An antibody Fv against a poppy phosphotransfer protein

The binder covers a surface of the histidine-containing phosphotransfer protein of Papaver nudicaule made up of an acidic helix, the loop that follows it, and a largely hydrophobic stretch of a second helix. All structures and effects on binding described here are computed estimates, untested by experiment.

Target sequence: MADASILKHELADLVAKNFKDGILGNQYKLIQNLRSDDAWFIVVALKMFCNDTEQRFREIDEKHMKPYMDITAIPIYVELIKGSSLCVGSDKLTEACRGFMRNSYTNNILGCQKAMTVLIREFNRVKDVFQKIIELERGINILSGAGPEPAPPAYNI

Starting design: VH: EVQLVESGGGLVQPGRSLRLSCAASGFTSILDSMHWVRQVPGKGLEWVSGIVGLRDVTGYVKSVKGRFTISRDNAKNSLYLQMNSLRAEDTALYYCVKNELNPFTGEYSESWGQGTLVTVSS VL: DIQMTQSPSTLSASVGDRVTITCRASQSISDDLAWYQQKPGKAPKFLIYKASTLQRGTPSRFSGSGDGTEFSLTISSLQPDDFATYYCLEYDSLPFTFGQGTKVEIK

This is the structural model for those sequences.
């Protein structure tokens, strides 16, 4: 059975690697520091980010990505993803969103297509990182005697 | 100027399976969609299945749902239709269709293959 | 699933005639409607999308109109090349649905 100090070491290594690689940025450190005030805050925040971003992609695909695509809706969703990404400090994803928006503003259709590929790749990469962080934080909290994991709050976002 | 070449059709008995393939030439984009459309000779068109959206949302006409599986391999620019539990009513010419946005002109286009014949008969 | 009803099933016309073909959807599809032309032994040819936008290469004598549930394709002056079968397609949501077709024949 893994001891909490082993999980804390694994978590620190995972975060340090992704910070060095630029996937995570300073805003992530700020929300991580709230763990000292609320042991479940980071778990809830990262789950909400991942779920909300998945839903935004689902809405694009189901509502707007048709034959003869409705490309005019996509920048609206990318702005929402950028905002969420800023809040959790996923810096590579934030930059991918900015790249898409630059191409959208200049009506650069090829650039938008390429930027969307980068955006989806960066989301998948940071989602994988956050899922690993969530599992490590859960393990640490359970072994440290924290209370039960709360349901994600219903916020007006 | 995208060219689509279907293959994999043939004569099969009811209850058997076939796999259709469609090789596409040209540029592959995340914004493209690909579809299968079938036509009984002398009859109308029926949309069968498609892959749309940024992350490959799939859809099927009711009569094939659960029996047919659409997939694509973007690295190979290829579309597939796995057809299981074939019925006489699936007998048709199957077209591969690609809908795309030209990134240089902003114009939409749609390309159709020549079709591959599937005959389901005892 | 959306039902598409296309009318008429067959239309006899002469060169120079104005021809109108209609499609009705069982529920609103906004303007997510395309028109196709098919000649015997050939794959369908894409003509119009978004109800009224002509595909590159579609002759200007073709026009589309409609929104919601009622749509039409009009050929302002029928040419010999226009004798064919025409289909509408709704692409509002999966699964997509073709109309049953309209054959335009020489009178």
């Amino acid at each position: 059975m893994a001891d909490a100090s082993i999980l804390k070491h694994e978590l620190a290594d995972l975060v340090a690697k992704n910070f060095k690689d630029g996937i995570l940025g300073n805003q992530y450190k700020l929300i991580q520091n709230l763990r000292s005030d609320d042991a479940w805050f980071i778990v809830v925040a990262l789950k909400m980010f991942c779920n909300d971003t998945e839903q935004r992609f689902r809405e694009i695909d189901e509502k707007h990505m048709k034959p003869y695509m409705d490309i005019t809706a996509i920048p609206i969703y990318v702005e929402l993803i950028k905002g969420s990404s800023l809040c959790v400090g996923s810096d590579k994803l934030t930059e991918a969103c900015r790249g898409f928006m630059r191409n959208s503003y200049t009506n650069n259709i090829l650039g938008c297509q390429k930027a969307m590929t980068v955006l989806i790749r960066e989301f998948n990469r940071v989602k994988d990182v956050f899922q690993k962080i969530i599992e490590l934080e859960r393990g640490i909290n359970i072994l440290s005697g924290a209370g039960p994991e709360p349901a994600p709050p219903a916020y007006n976002i | 100027e995208v060219q689509l070449v279907e293959s994999g059709g043939g004569l099969v008995q009811p209850g058997r399976s076939l796999r259709l393939s469609c090789a596409a030439s040209g540029f592959t984009s995340i914004l493209d969609s690909m579809h299968w459309v079938r036509q009984v000779p002398g009859k109308g068109l029926e949309w069968v299945s498609g892959i749309v959206g940024l992350r490959d949302v799939t859809g099927y006409v009711k009569s094939v749902k659960g029996r047919f599986t659409i997939s694509r391999d973007n690295a190979k620019n290829s579309l597939y239709l796995q057809m299981n539990s074939l019925r006489a009513e699936d007998t048709a010419l199957y077209y591969c269709v690609k809908n795309e946005l030209n990134p240089f002109t902003g114009e939409y286009s749609e390309s159709w293959g020549q079709g591959t014949l599937v005959t389901v008969s005892s | 699933d959306i039902q598409m009803t296309q009318s008429p099933s067959t239309l006899s016309a002469s060169v120079g005639d104005r021809v109108t073909i209609t499609c009705r959807a069982s529920q609103s599809i906004s303007d997510d409607l395309a028109w196709y032309q098919q000649k015997p032994g050939k794959a369908p040819k894409f003509l119009i999308y978004k109800a009224s936008t002509l595909q590159r290469g579609t002759p200007s004598r073709f026009s589309g109109s409609g929104d919601g549930t009622e749509f039409s394709l009009t050929i302002s002056s029928l040419q010999p090349d226009d004798f064919a079968t025409y289909y509408c397609l709704e692409y509002d949501s999966l699964p997509f649905t073709f109309g049953q077709g309209t054959k335009v024949e020489i009178k």

Numbering runs sequentially along each chain. Binder residues are marked HC (heavy chain) or LC (light chain), and unmarked residues belong to the target. The starting design is the working design until a better one replaces it.

Relative to the starting design, R to K at HC position 55 is predicted to disfavor complex formation. Arginine forms salt bridges with E54 and D61 and rests against F57 and I120. Lysine loses the D61 bridge and the I120 contact, and brings its charge near K127. Its amine probably cannot span the acids as the broader guanidinium group does.

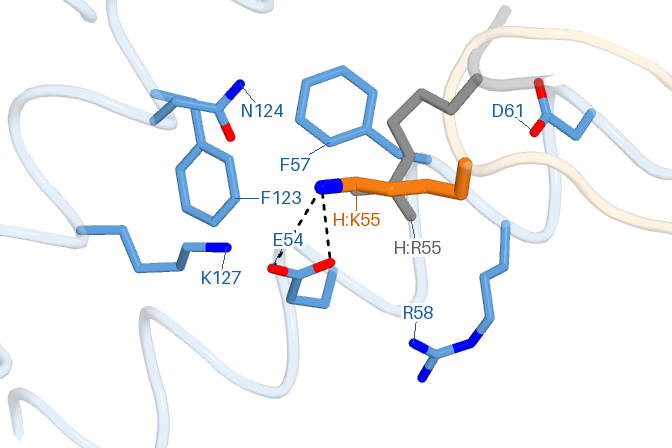
R to K at HC position 55 near E54, D61 and K127, with the old side chain gray, the new one orange and target residues blue. Here and below, any dashes link polar atoms that lie close in one sampled model; the text counts only contacts that most of the models share.

If the binder takes on L to K at HC position 31, its modeled engagement is greatly impaired. Leucine lies against M69 and Q113, whereas the lysine variant cannot be placed reliably. Losing a nonpolar contact may be costly in this setting.

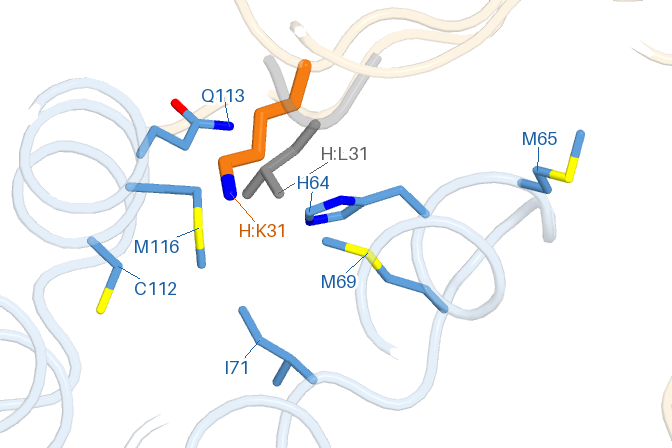
L to K at HC position 31, with target M69 and Q113.

Against the working design, L to D at HC position 54 is predicted to give a poorer binder. Leucine sits among the hydrophobic I60, M65 and M116. The variant's pose is uncertain, but a carboxylate would plausibly suit neither that patch nor the neighboring D61.

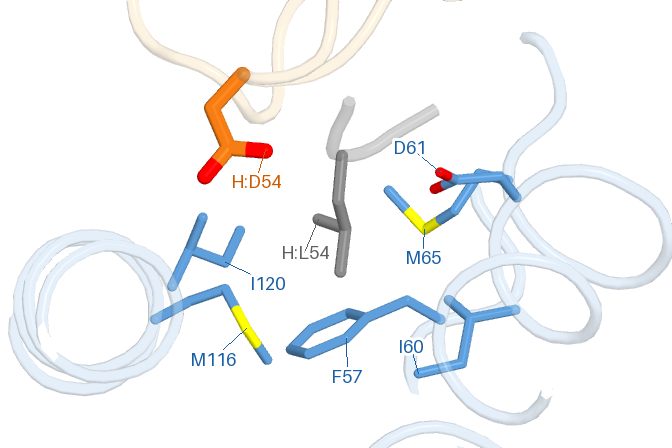
L to D at HC position 54, overlaid on the earlier pose, with target I60, D61, M65 and M116.

The swap of D to W at LC position 92 seems, in the model, to strongly disfavor complex formation. Aspartate holds K66 through a salt bridge and a backbone hydrogen bond. Tryptophan yields no dependable pose, so lost charge and added bulk both remain possible causes.

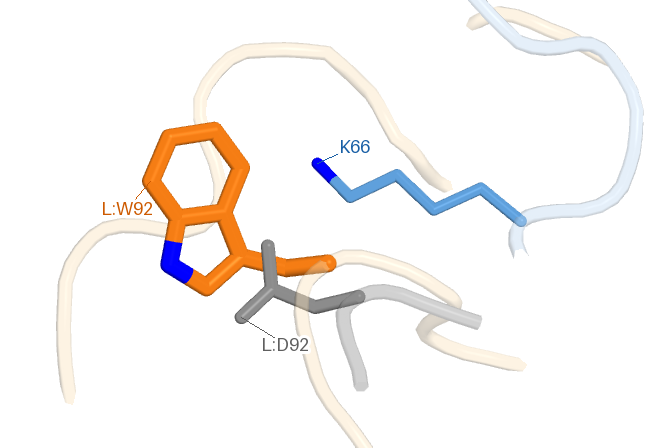
D to W at LC position 92, beside target K66.

With L to A at HC position 54 and R to Y at HC position 55, engagement is expected to be impaired. The pair shortens a hydrophobic side chain and removes the charge facing E54 and D61. No trustworthy arrangement emerges, and neither swap can be blamed alone.

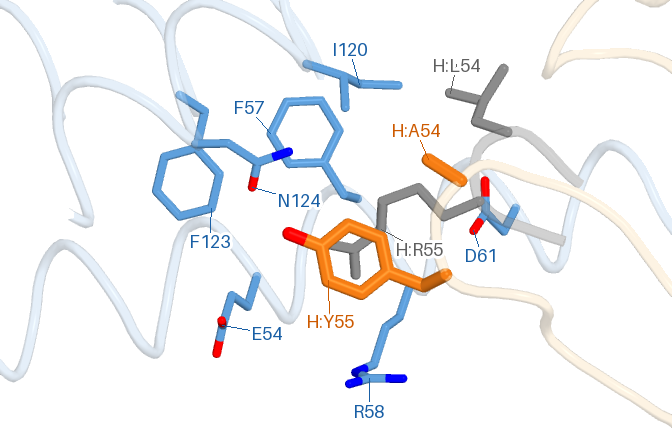
L to A at HC position 54 and R to Y at HC position 55, with target E54, F57 and D61.

Changing V to S at HC position 52 is predicted to make a better binder, and this becomes the working design. Valine only grazes D61 and M65, while serine settles against M65. HC S33 and HC H35 also reach M65, and HC S33 bonds to the H64 backbone, although some contacts with D61 and Y68 lapse. The smaller residue may let the heavy chain seat more closely.

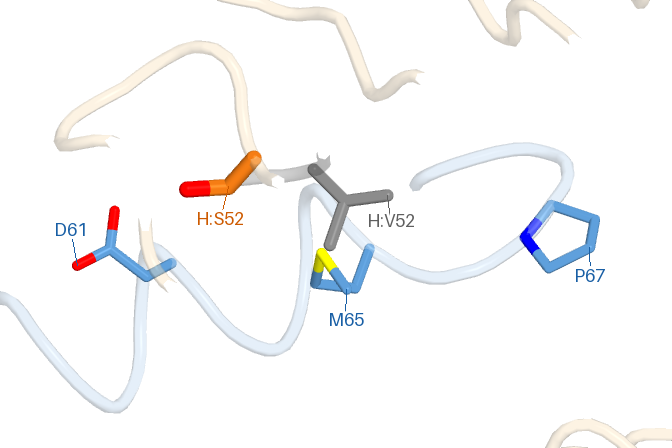
V to S at HC position 52, with target D61 and M65.

Relative to that design, Y to Q at HC position 108 is computed to favor complex formation, and it too is kept. Glutamine gives up tyrosine's contact with P67 but still lies along Y68 and M69 and bonds to the M69 backbone. Elsewhere, HC S52 gains a hydrogen bond to D61 and LC F46 meets P67. A slimmer side chain may accommodate the target loop more easily.

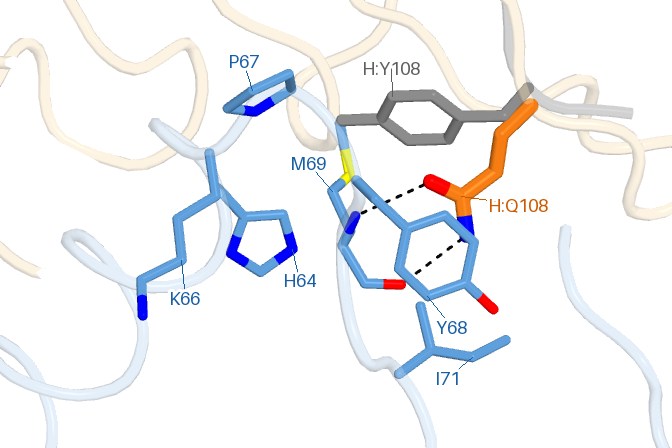
Y to Q at HC position 108, with target P67, Y68 and M69.

If this updated binder takes on R to K at HC position 55, its predicted engagement is severely impaired. Arginine's network with E54, F57, D61 and I120 dwindles to a glancing touch on D61. Positive charge alone appears insufficient.

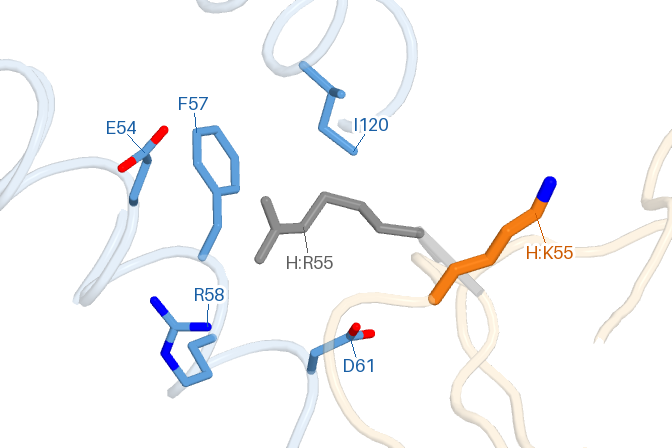
R to K at HC position 55, with target E54, F57, D61 and I120.

Combining R to K at HC position 55 with V to T at HC position 57 is predicted to leave a much poorer binder. Threonine keeps valine's contact with D61 and adds a hydrogen bond. Lysine pairs with E54 but loses the D61 salt bridge and the I120 contact, which the new bond apparently cannot offset.

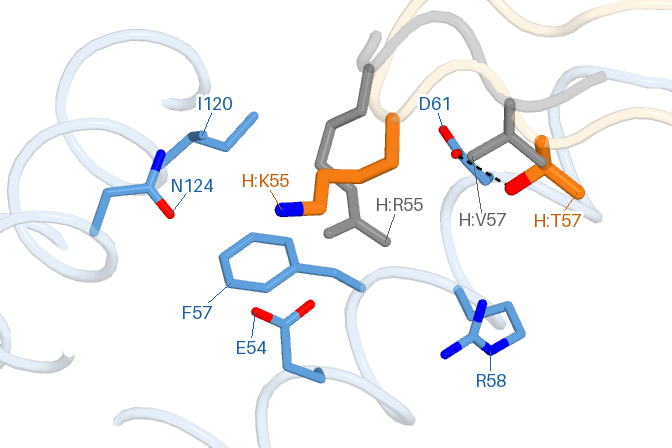
R to K at HC position 55 and V to T at HC position 57, with target E54, F57 and D61.

Together, R to K at HC position 55 and D to K at LC position 92 seem to disfavor the modeled complex. Of arginine's interactions, HC K55 retains only the backbone bond to D61. LC position 92 merely brushes K66 before and after. The losses at HC position 55 are the more visible, though this design does not separate the swaps.

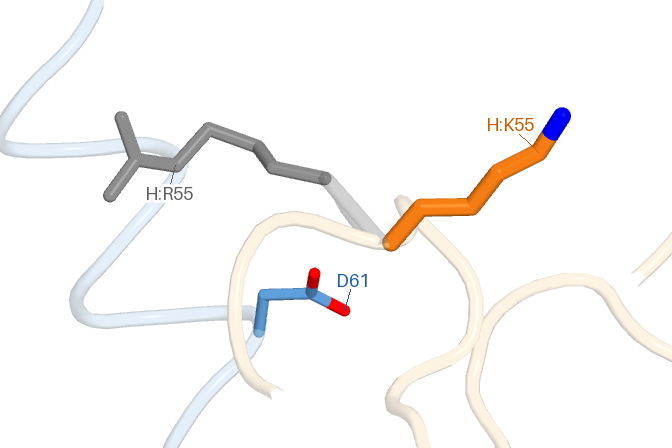
R to K at HC position 55 beside target D61, with the old binder overlaid on the new pose.

With S to K at HC position 52, engagement is expected to suffer greatly. Serine bonds to D61 and touches M65, while the lysine variant finds no convincing placement. Despite the nearby acid, there is probably too little room for a long side chain.

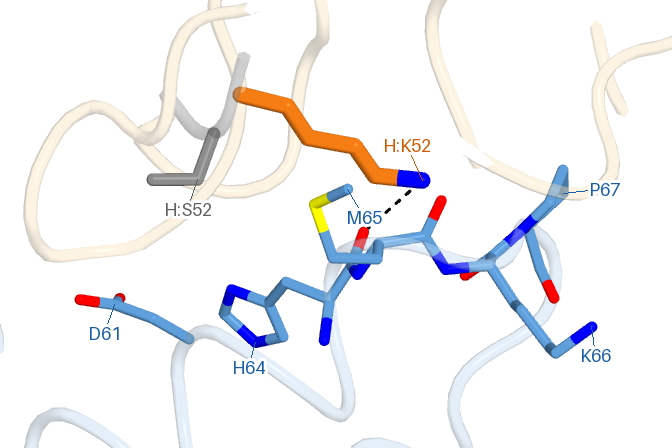
S to K at HC position 52, with target D61, H64 and M65.

Against the working design, L to K at HC position 31 with Y to D at LC position 91 is predicted to give a better binder, and both are carried forward. LC D91 preserves tyrosine's contacts with K66 and P67 and adds a salt bridge to K66. HC K31 only skims H64, where leucine lay against H64 and Q113. New hydrogen bonds join HC S33 to H64 and HC N99 to the K66 backbone. The salt bridge is an attractive explanation, especially as the HC swap fared badly alone in the starting design, but the LC swap is never isolated.

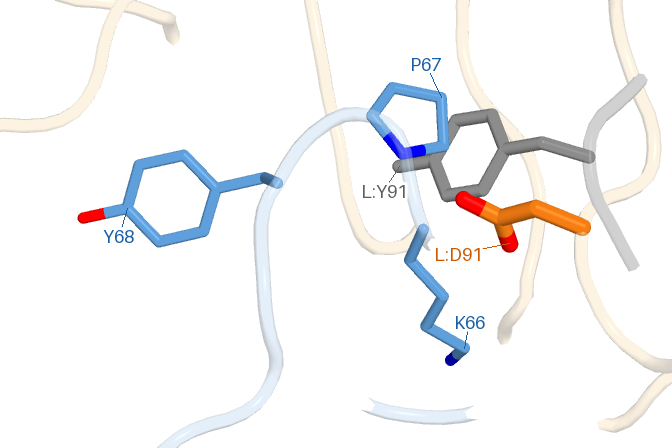
Y to D at LC position 91, with target K66, P67 and Y68.

Relative to the new working design, S to K at HC position 33 is computed to strongly disfavor complex formation. Serine bonds to both the side chain and backbone of H64. Lysine keeps the backbone bond and extends to K66 and P67, while HC H35 no longer packs against M65. Its extra contacts may come at the price of crowding its neighbors.

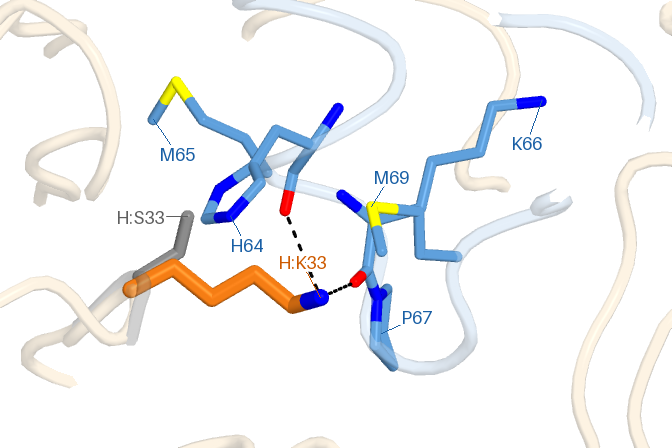
S to K at HC position 33, with target H64, M65, K66 and P67.

If the binder instead takes on S to L at HC position 33, predicted engagement is impaired. Leucine touches M65 but loses serine's bonds to H64, while HC H35 releases M65 and HC S52 loses its bond to D61. This again suggests a site suited to a small polar residue.

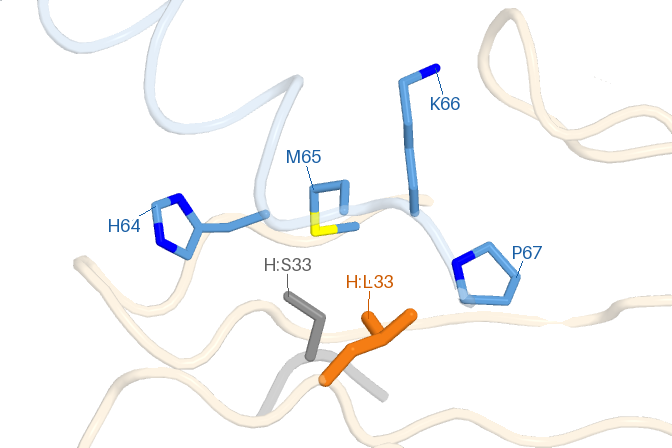
S to L at HC position 33, with target H64 and M65.

Reverting Q to Y at HC position 108 is predicted to leave a poorer binder. Both residues make the same contacts with Y68 and M69, so these do not explain the result. The cost may be indirect, as HC N99 loses its bond to K66 and LC D32 approaches the similarly charged D70.

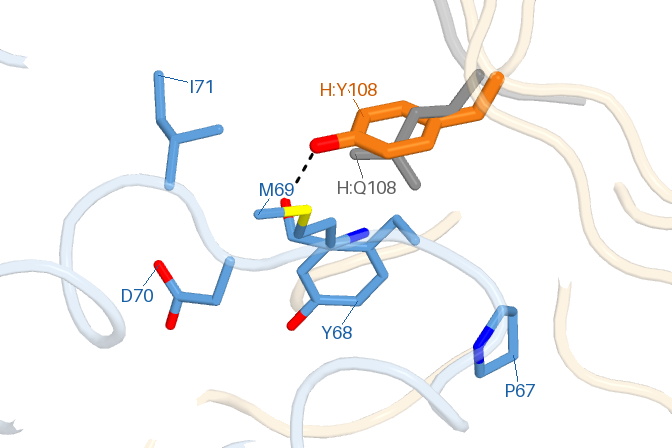
Q to Y at HC position 108, with target Y68, M69 and D70.

In the model, Y to R at LC position 49 seems to leave complex formation about the same, and the swap is not adopted. Either side chain lies against Y68, so this framework position appears not to require a ring. HC S33 loses its bond to the H64 side chain without evident penalty.

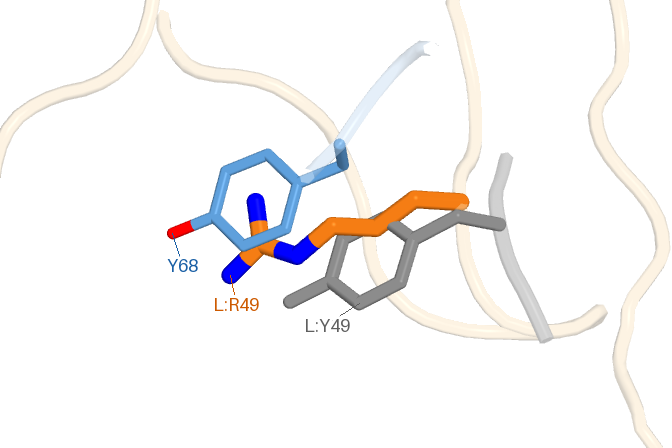
Y to R at LC position 49, beside target Y68.

With R to L at HC position 55, engagement is expected to be greatly impaired. Leucine still touches F57 and D61 but forfeits the salt bridges and the reach to I120. Hydrophobic contact alone seems a poor substitute.

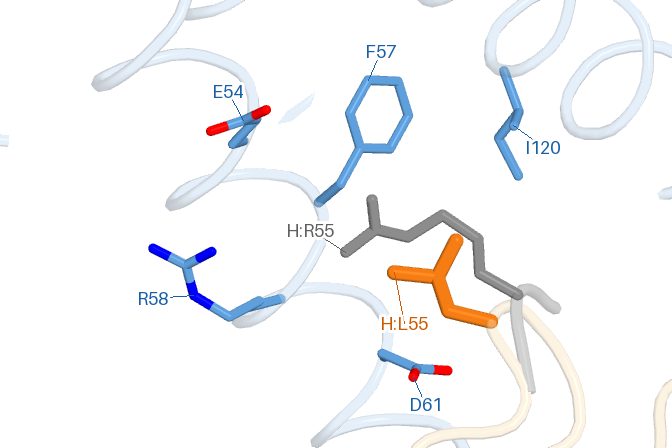
R to L at HC position 55, with target E54, F57, D61 and I120.

The best design overall carries HC K31, HC S52, HC Q108 and LC D91, and is predicted to bind far better than the start, with a confidently modeled interface.

Final design: VH: EVQLVESGGGLVQPGRSLRLSCAASGFTSIKDSMHWVRQVPGKGLEWVSGISGLRDVTGYVKSVKGRFTISRDNAKNSLYLQMNSLRAEDTALYYCVKNELNPFTGEQSESWGQGTLVTVSS VL: DIQMTQSPSTLSASVGDRVTITCRASQSISDDLAWYQQKPGKAPKFLIYKASTLQRGTPSRFSGSGDGTEFSLTISSLQPDDFATYYCLEDDSLPFTFGQGTKVEIK

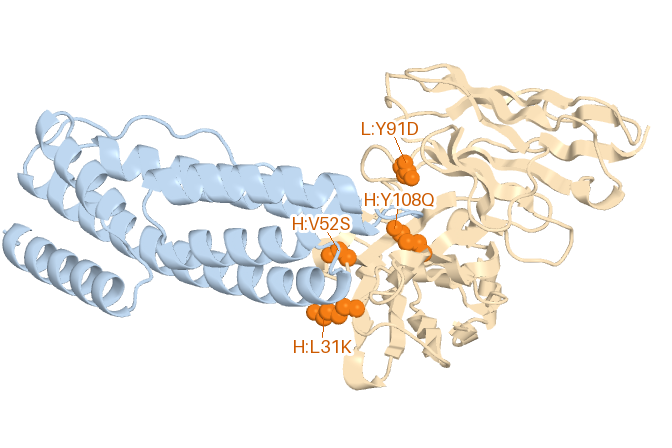
The whole final complex, with the target pale blue, the binder pale orange and side chains that differ from the start as orange spheres.

The predictions favor a binder that meets the acidic helix with arginine at HC position 55, spanning E54 and D61, and a hydrophobic leucine at HC position 54 against I60 and M116. They favor small polar residues at HC positions 33 and 52, beside H64, M65 and D61. Along the loop, glutamine is preferred to tyrosine at HC position 108, and K66 is met by the acidic LC D32 and LC D91, the latter supported only in combination with HC K31. HC L101, HC P103 and HC F104 cover I109 and L110, though no swap tests them.

The changes to avoid are replacing HC R55, even with lysine, placing an acid at HC position 54, adding bulk at HC positions 33 or 52, and introducing tryptophan at LC position 92. Lysine at HC position 31 depends on its context and is not favored as a lone change to the starting design.